Engineer: The surface our binder covers is a mostly helical patch, part nonpolar and part charged, on a bacterial putative pterin-4-alpha-carbinolamine dehydratase.

The target sequence is: MNPTPALSDIEIQRSLGPLPGWSRKGDTITKSYHFATFPDGIAFIARVATVAEEQQHHPDVDIRYTKVTFALSTHDSGGITVKDFTLATAIETLAAE

The starting minibinder, 81 residues long, is: SSYIDFRKLIDFFREKIKERFDDEQQRLVEIVLQILGVEGKRLKSPEAIAEKFRQLIRQFGFSQEEVEELVKLFKEFLEQQ

Predicted starting complex, target first:
């Protein structure tokens, strides 16, 4: 079984271009989203959970009141892969709805 | 005709671009296509998927001429469906 290859630094930089507010922190990419209410943040996490399960790739999620932070990494590959960017793109799409 | 087989799309691009683009560009196109495979499931038409492809390719730093060439290939794939 071949894990998804880790992306190079240049590939990561290029892949962040379409993702405003996403940034790299070591072997993760991360973004915080802010909501008007706590229930709105929880509802957004639930929508992300559905997409993450469809992709079989899941984020670390932190919620503090109305601030939701996602952190994405591919443990089996020891870094950041296209799976992280595919999920981040889906999170952005959900946020724009 | 809104159905797109993204596995076939990726295979089509691999064959069409290996003589035209360097290895780094080929990998970037593949990254775009894998993202598109997930995003495209939520889009309602082949035209919307093609427009998303154009947007992503441009944002990955391809020249305007390269973007138009890659979009032309996407449209060629759709014609073969």
């Amino acid at each position: 079984m071949n894990p998804t290859p880790a992306l190079s630094d240049i590939e990561i930089q290029r892949s962040l271009g379409p993702l405003p507010g996403w940034s790299r922190k070591g072997d993760t990419i991360t973004k915080s989203y802010h909501f008007a209410t706590f229930p709105d943040g929880i509802a957004f996490i639930a929508r992300v959970a559905t997409v993450a399960e469809e992709q079989q790739h899941h984020p670390d999620v932190d919620i503090r009141y109305t601030k939701v932070t996602f952190a994405l990494s591919t443990h089996d590959s020891g870094g950041i892969t296209v799976k992280d960017f595919t999920l981040a793109t889906a999170i952005e799409t959900l946020a724009a709805e | 005709s809104s159905y797109i087989d993204f596995r076939k799309l990726i295979d089509f691009f691999r064959e069409k671009i290996k003589e035209r683009f360097d290895d780094e560009q080929q990998r970037l196109v593949e990254i775009v296509l894998q993202i598109l495979g997930v995003e495209g499931k939520r889009l309602k038409s082949p035209e919307a998927i093609a427009e998303k492809f154009r947007q992503l390719i441009r944002q990955f730093g391809f020249s305007q001429e390269e973007v138009e060439e890659l979009v032309k290939l996407f449209k060629e794939f759709l014609e073969q469906q």

How do they meet?

Analyst: The structures and binding effects here, however plausible, are computed and not measured. Binder helix 2 lies along target residues including Leu7, Glu11, Arg14, Val82 and Thr89, while helix 3 covers target Pro18.

Engineer: What does mutating binder Ile35 to Leu, in helix 2, do?

Analyst: It gives a poorer predicted binder. Ile35 rests on target Thr89, whereas the leucine design has no reliable placement. Both are nonpolar, so shape probably matters.

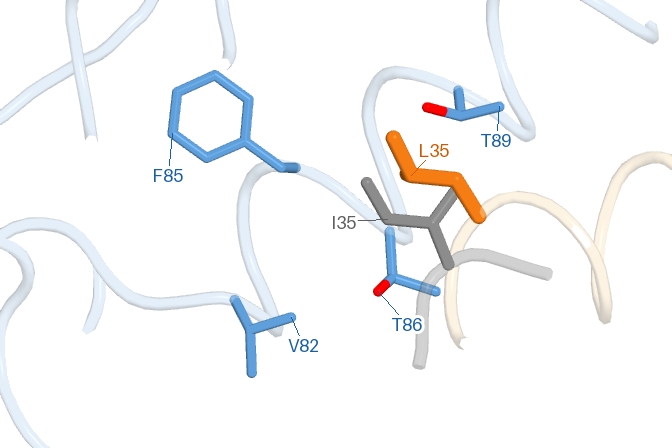
Ile35 to Leu, with the old side chain gray, the new one orange, and target Val82, Phe85, Thr86 and Thr89 blue. Here and below, any dashes link polar atoms that lie close in one sampled model; the description keeps to bonds found in a majority of the models.

Engineer: And Ile31 to Asn, one turn earlier?

Analyst: That is predicted to impair binding. Ile31 lies against target Leu7 and Glu11; with asparagine, the docking becomes uncertain. A polar amide may cover the leucine poorly.

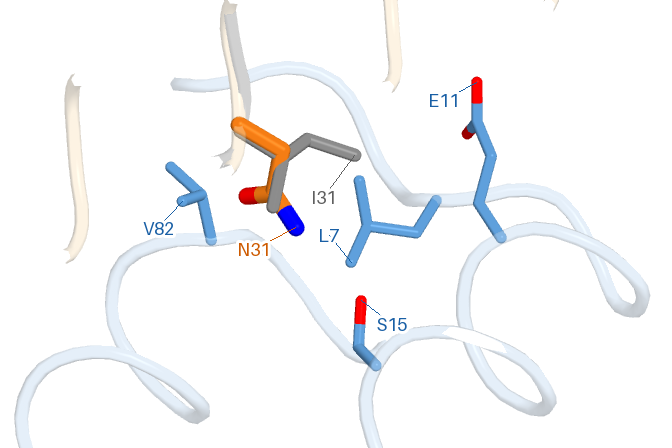
Ile31 to Asn, overlaid on the earlier pose, with target Leu7, Glu11, Ser15 and Val82.

Engineer: What about Arg27 to Lys, also in helix 2?

Analyst: The mutation is predicted to be deleterious. Arg27 forms a salt bridge with target Glu11, and lysine yields no dependable complex, suggesting that positive charge alone is insufficient.

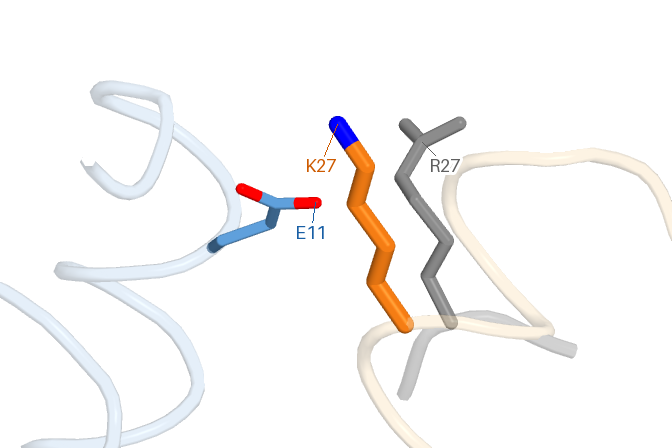
Arg27 to Lys, beside target Glu11.

Engineer: How does Arg42 to Leu fare, farther along that helix?

Analyst: It is predicted to improve binding greatly, and this design becomes the current lead. A salt bridge to target Glu54 disappears and leucine finds no steady partner, though binder Glu24 gains contact with target Ile10. These contacts don't explain so large a gain.

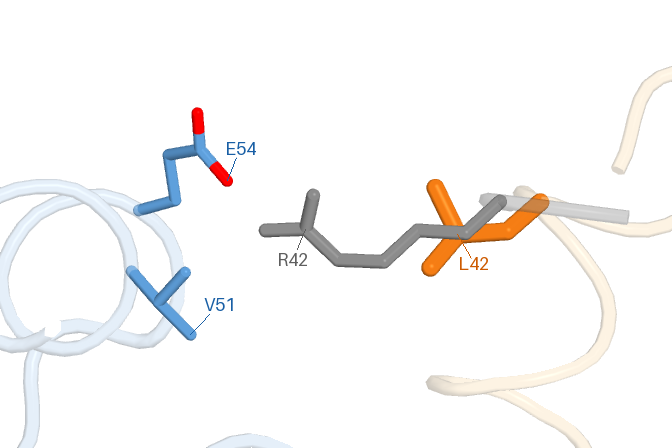
Arg42 to Leu, near target Val51 and Glu54.

Engineer: On that lead, what does Ile35 to Met do?

Analyst: It makes a better predicted binder and is carried forward. Isoleucine touches target Thr89, while methionine also reaches Pro18, Leu19 and Phe85. Its longer, flexible chain may fit this nonpolar patch as the branched isoleucine and leucine cannot. Nearby contacts shift too, with binder Ile31 trading target Glu11 for Val82.

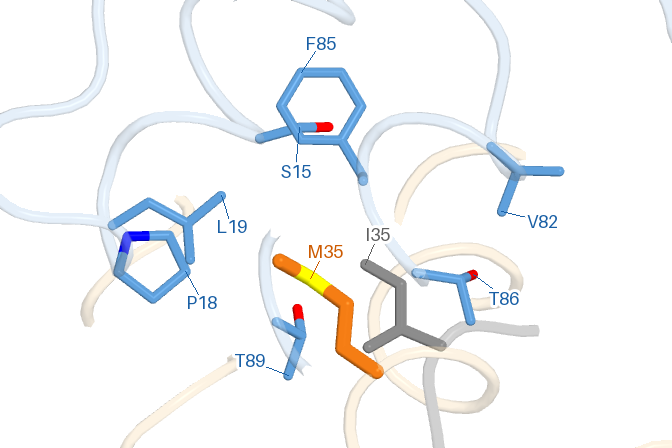
Ile35 to Met, among target residues including Pro18, Leu19, Phe85 and Thr89.

Engineer: And Arg27 to Tyr?

Analyst: It is predicted to impair binding severely. Arginine lies along target Leu7 and Glu11 and pairs with the latter's charge; the tyrosine design cannot be placed confidently. The bulky, uncharged ring may not fit there.

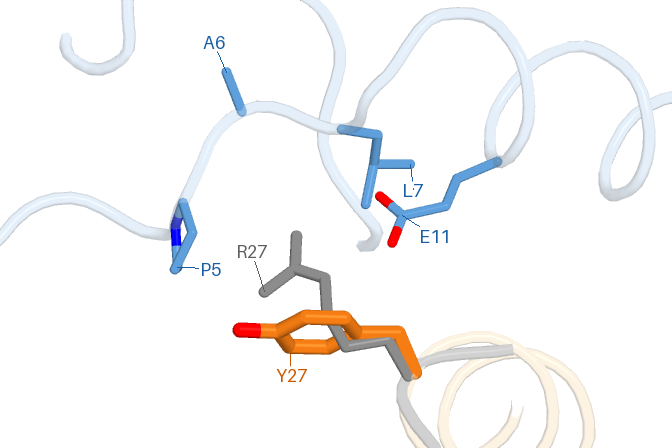
Arg27 to Tyr, overlaid on the earlier pose, with target Pro5, Ala6, Leu7 and Glu11.

Engineer: In helix 3, what comes of Phe60 to Tyr?

Analyst: A much poorer predicted binder. Phe60 contacts target Arg14, Ser15 and Pro18, with a backbone hydrogen bond to Arg14. Tyrosine leaves the complex uncertain, perhaps because its hydroxyl lacks room.

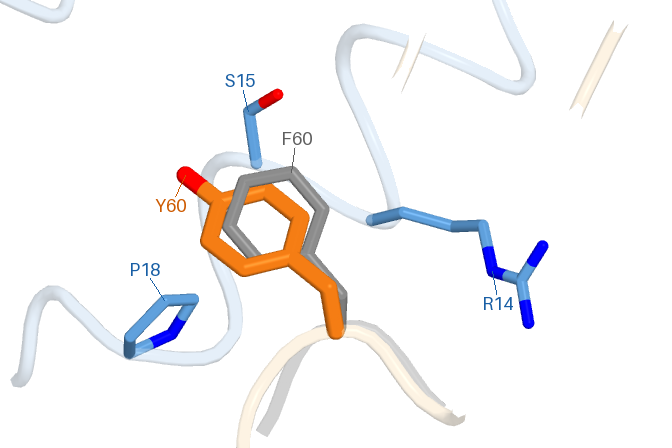
Phe60 to Tyr, beside target Arg14, Ser15 and Pro18.

Engineer: What about Arg27 to His?

Analyst: That is predicted to be neutral, so the current lead keeps arginine. Histidine loses the contact with target Leu7 and replaces the Glu11 salt bridge with a hydrogen bond. Given lysine and tyrosine, a well-placed donor seems more important than charge.

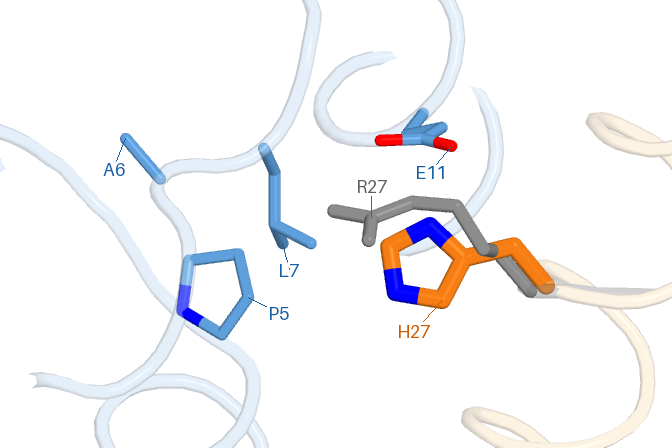
Arg27 to His, with target Pro5, Ala6, Leu7 and Glu11.

Engineer: And Phe60 to Val?

Analyst: This mutation is predicted to be beneficial and joins the current lead. Valine gives up target Ser15 but keeps Arg14, Pro18 and the backbone hydrogen bond. Binder Ile31 now meets target Ser15, and binder Glu24 forms a salt bridge with target Arg14. A smaller side chain than either ring may let helix 2 settle in.

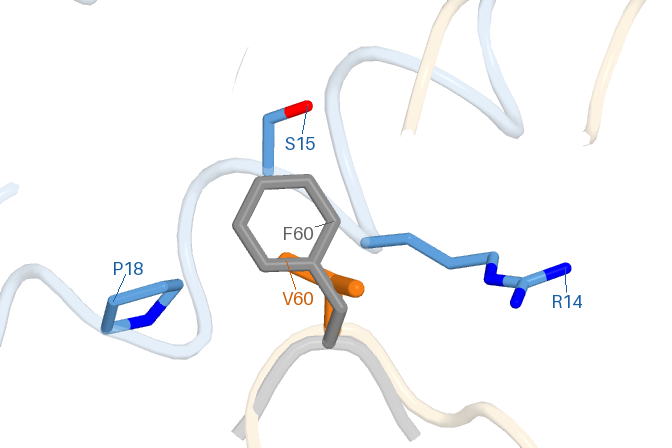
Phe60 to Val, beside target Arg14, Ser15 and Pro18.

Engineer: Early in helix 2, what does Asp23 to Glu do?

Analyst: Predicted binding is about the same, and Asp23 stays. Aspartate has no consistent target contact, and the longer glutamate only grazes target Glu11.

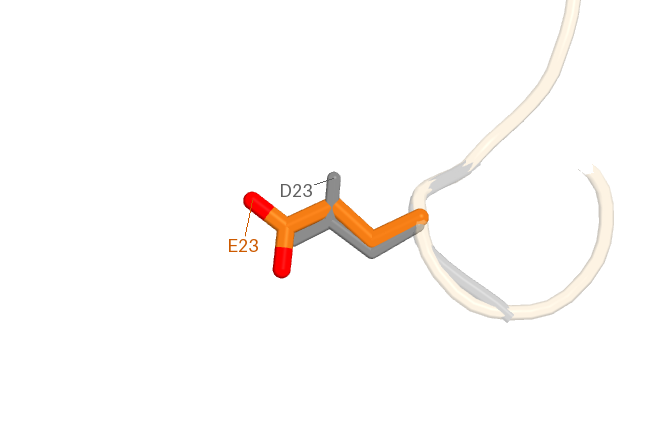
Asp23 to Glu, with no target residue close enough to draw.

Engineer: How does Ile31 to Arg fare?

Analyst: It is predicted to be strongly deleterious. Ile31 now sits among target Leu7, Ser15, Val82 and Phe85, and arginine gives no trustworthy arrangement. Burying a long, charged chain in this largely nonpolar site is probably costly.

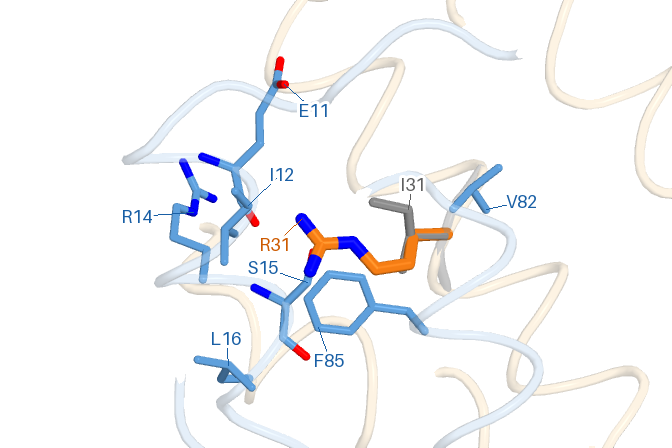
Ile31 to Arg, overlaid on the earlier pose, with target residues including Glu11, Ser15, Val82 and Phe85.

Engineer: And Leu28 to Arg, a turn earlier?

Analyst: That design is a far poorer predicted binder. Leu28 nestles against target Glu11 and Arg14; with arginine, no clear binding mode emerges. Crowding or repulsion from target Arg14 may outweigh any attraction to Glu11.

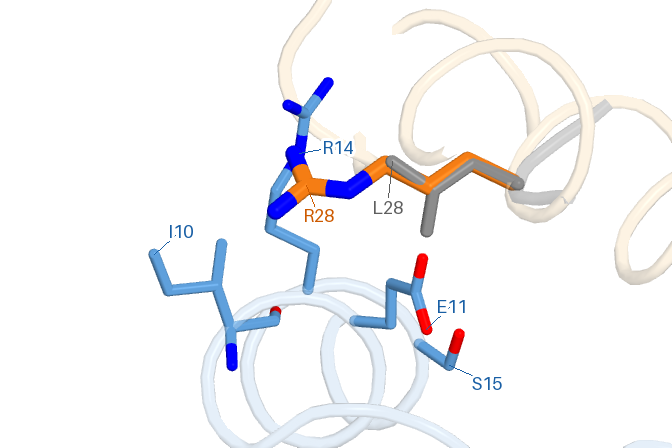
Leu28 to Arg, overlaid on the earlier pose, with target Ile10, Glu11, Arg14 and Ser15.

Engineer: What about Leu28 to Val together with Ile31 to Val?

Analyst: The pair is predicted to improve binding, and both enter the current lead. Val28 retains target Glu11 and Arg14, while Val31 keeps target Ser15, Val82 and Phe85 but loses Leu7. Compact nonpolar groups may seat the helix more comfortably, though neither mutation can be credited alone.

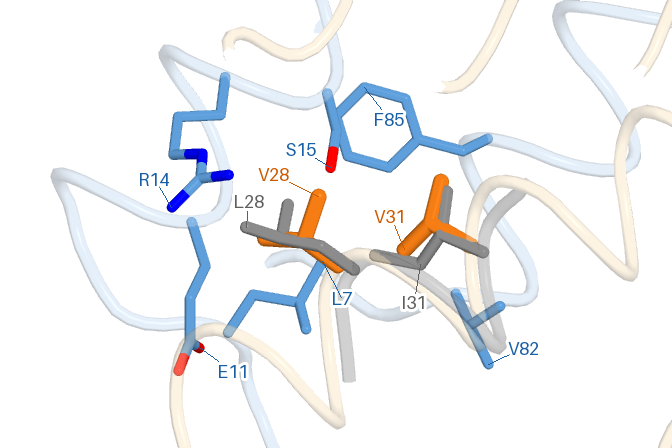
Leu28 to Val and Ile31 to Val, with target Leu7, Glu11, Arg14, Ser15, Val82 and Phe85.

Engineer: Midway along helix 2, what does Gln34 to Gly do?

Analyst: It is predicted to be neutral and is not kept. Glutamine leans on target Val82, whereas glycine only brushes Thr86, so the glutamine contact appears dispensable.

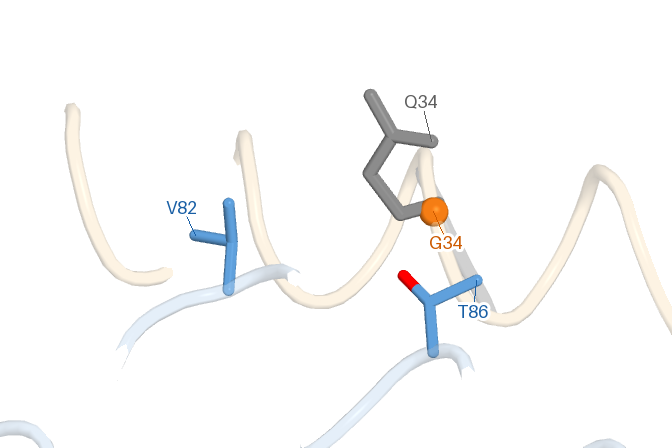
Gln34 to Gly, near target Val82 and Thr86.

Engineer: And Glu39 to Ala, in the same helix?

Analyst: Predicted binding hardly changes, so Glu39 remains. Glutamate rests on target Thr89; alanine scarcely reaches Thr89 and Thr93. Binder Val31 gains target Leu7, while binder Leu42 loses a contact it has by now made with target Thr93. These shifts may cancel.

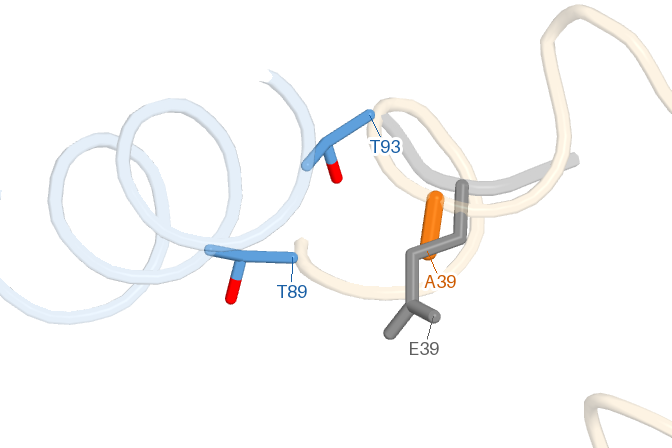
Glu39 to Ala, near target Thr89 and Thr93.

Engineer: What about Gln25 to Asp, near that helix's start?

Analyst: The predicted effect is neutral, and Gln25 stays. A glancing contact with target Arg14 becomes a salt bridge, but exposed charge pairs often gain little over their interactions with water, which may apply here.

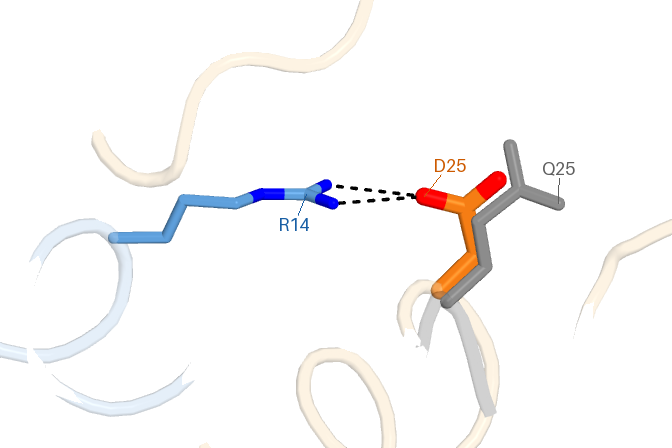
Gln25 to Asp, beside target Arg14.

Engineer: Next door, how does Glu24 to Ile fare?

Analyst: It is predicted to impair binding sharply. Glu24 touches target Ile10 and Glu11 and pairs with Arg14, while the isoleucine design has no convincing placement. Losing that salt bridge may be responsible.

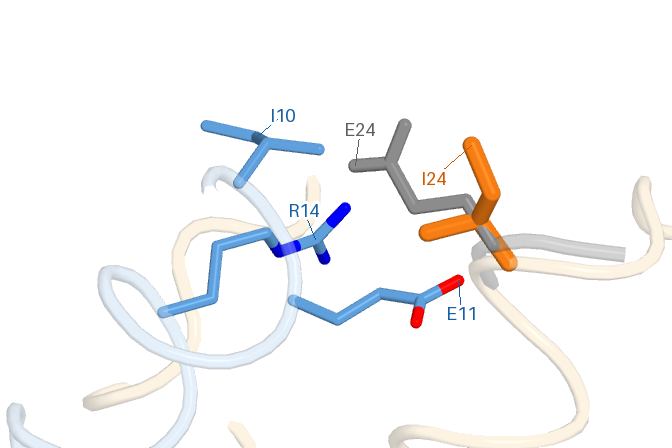
Glu24 to Ile, overlaid on the earlier pose, with target Ile10, Glu11 and Arg14.

Engineer: And Gly40 to Ala, later in helix 2?

Analyst: It gives a comparable predicted binder and is not adopted. Neither residue steadily contacts the target, and alanine's greater helix preference brings no evident benefit.

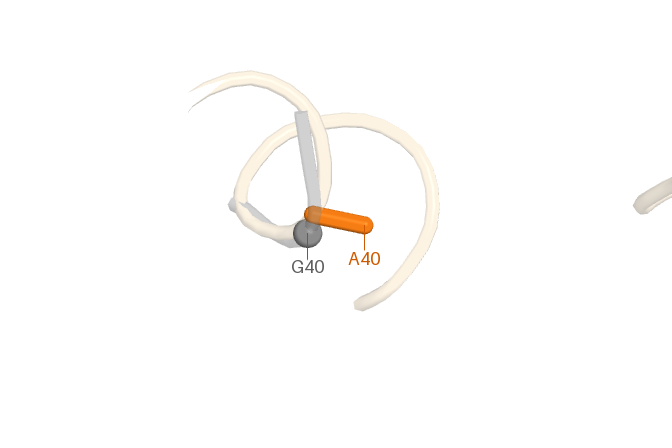
Gly40 to Ala, with no target residue close enough to draw.

Engineer: In helix 1, what does binder Asp11 to Glu do?

Analyst: It is predicted to be neutral, leaving the current lead unchanged. The charge is preserved, and neither side chain has a lasting target contact.

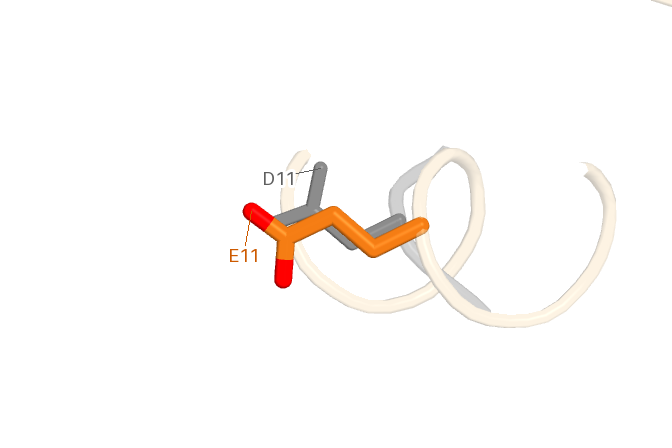
Binder Asp11 to Glu, with no target residue close enough to draw.

Engineer: Which design is best overall?

Analyst: The one carrying Arg42 to Leu, Ile35 to Met, Phe60 to Val, Leu28 to Val and Ile31 to Val. It is a far better predicted binder than the start, with a confidently modelled interface.

Its sequence is: SSYIDFRKLIDFFREKIKERFDDEQQRVVEVVLQMLGVEGKLLKSPEAIAEKFRQLIRQVGFSQEEVEELVKLFKEFLEQQ

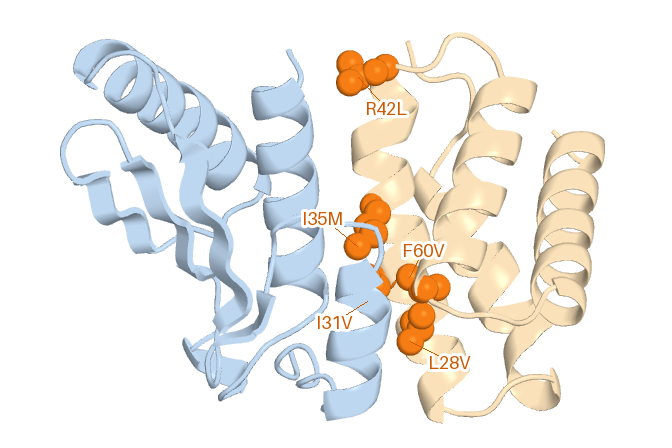
The final complex, with the target pale blue, the binder pale orange and side chains that differ from the start as orange spheres.

Engineer: So what does this target want from a binder?

Analyst: The predictions favor a nonpolar stripe on helix 2: compact Val28 against target Glu11 and Arg14, Val31 against target Val82 and Phe85, and flexible Met35 reaching target Leu19 and Phe85. Leucine is preferred to arginine at binder position 42, for unclear reasons. In helix 3, small Val60 joins Leu56 and Gln59 over target Pro18.

Beside the stripe, they favor binder Glu24 paired with target Arg14, and arginine or histidine at binder position 27 facing target Glu11. In the binder, they argue against asparagine at 31, arginine at 28 or 31, leucine at 35, lysine at 27, tyrosine at 27 or 60, and isoleucine at 24.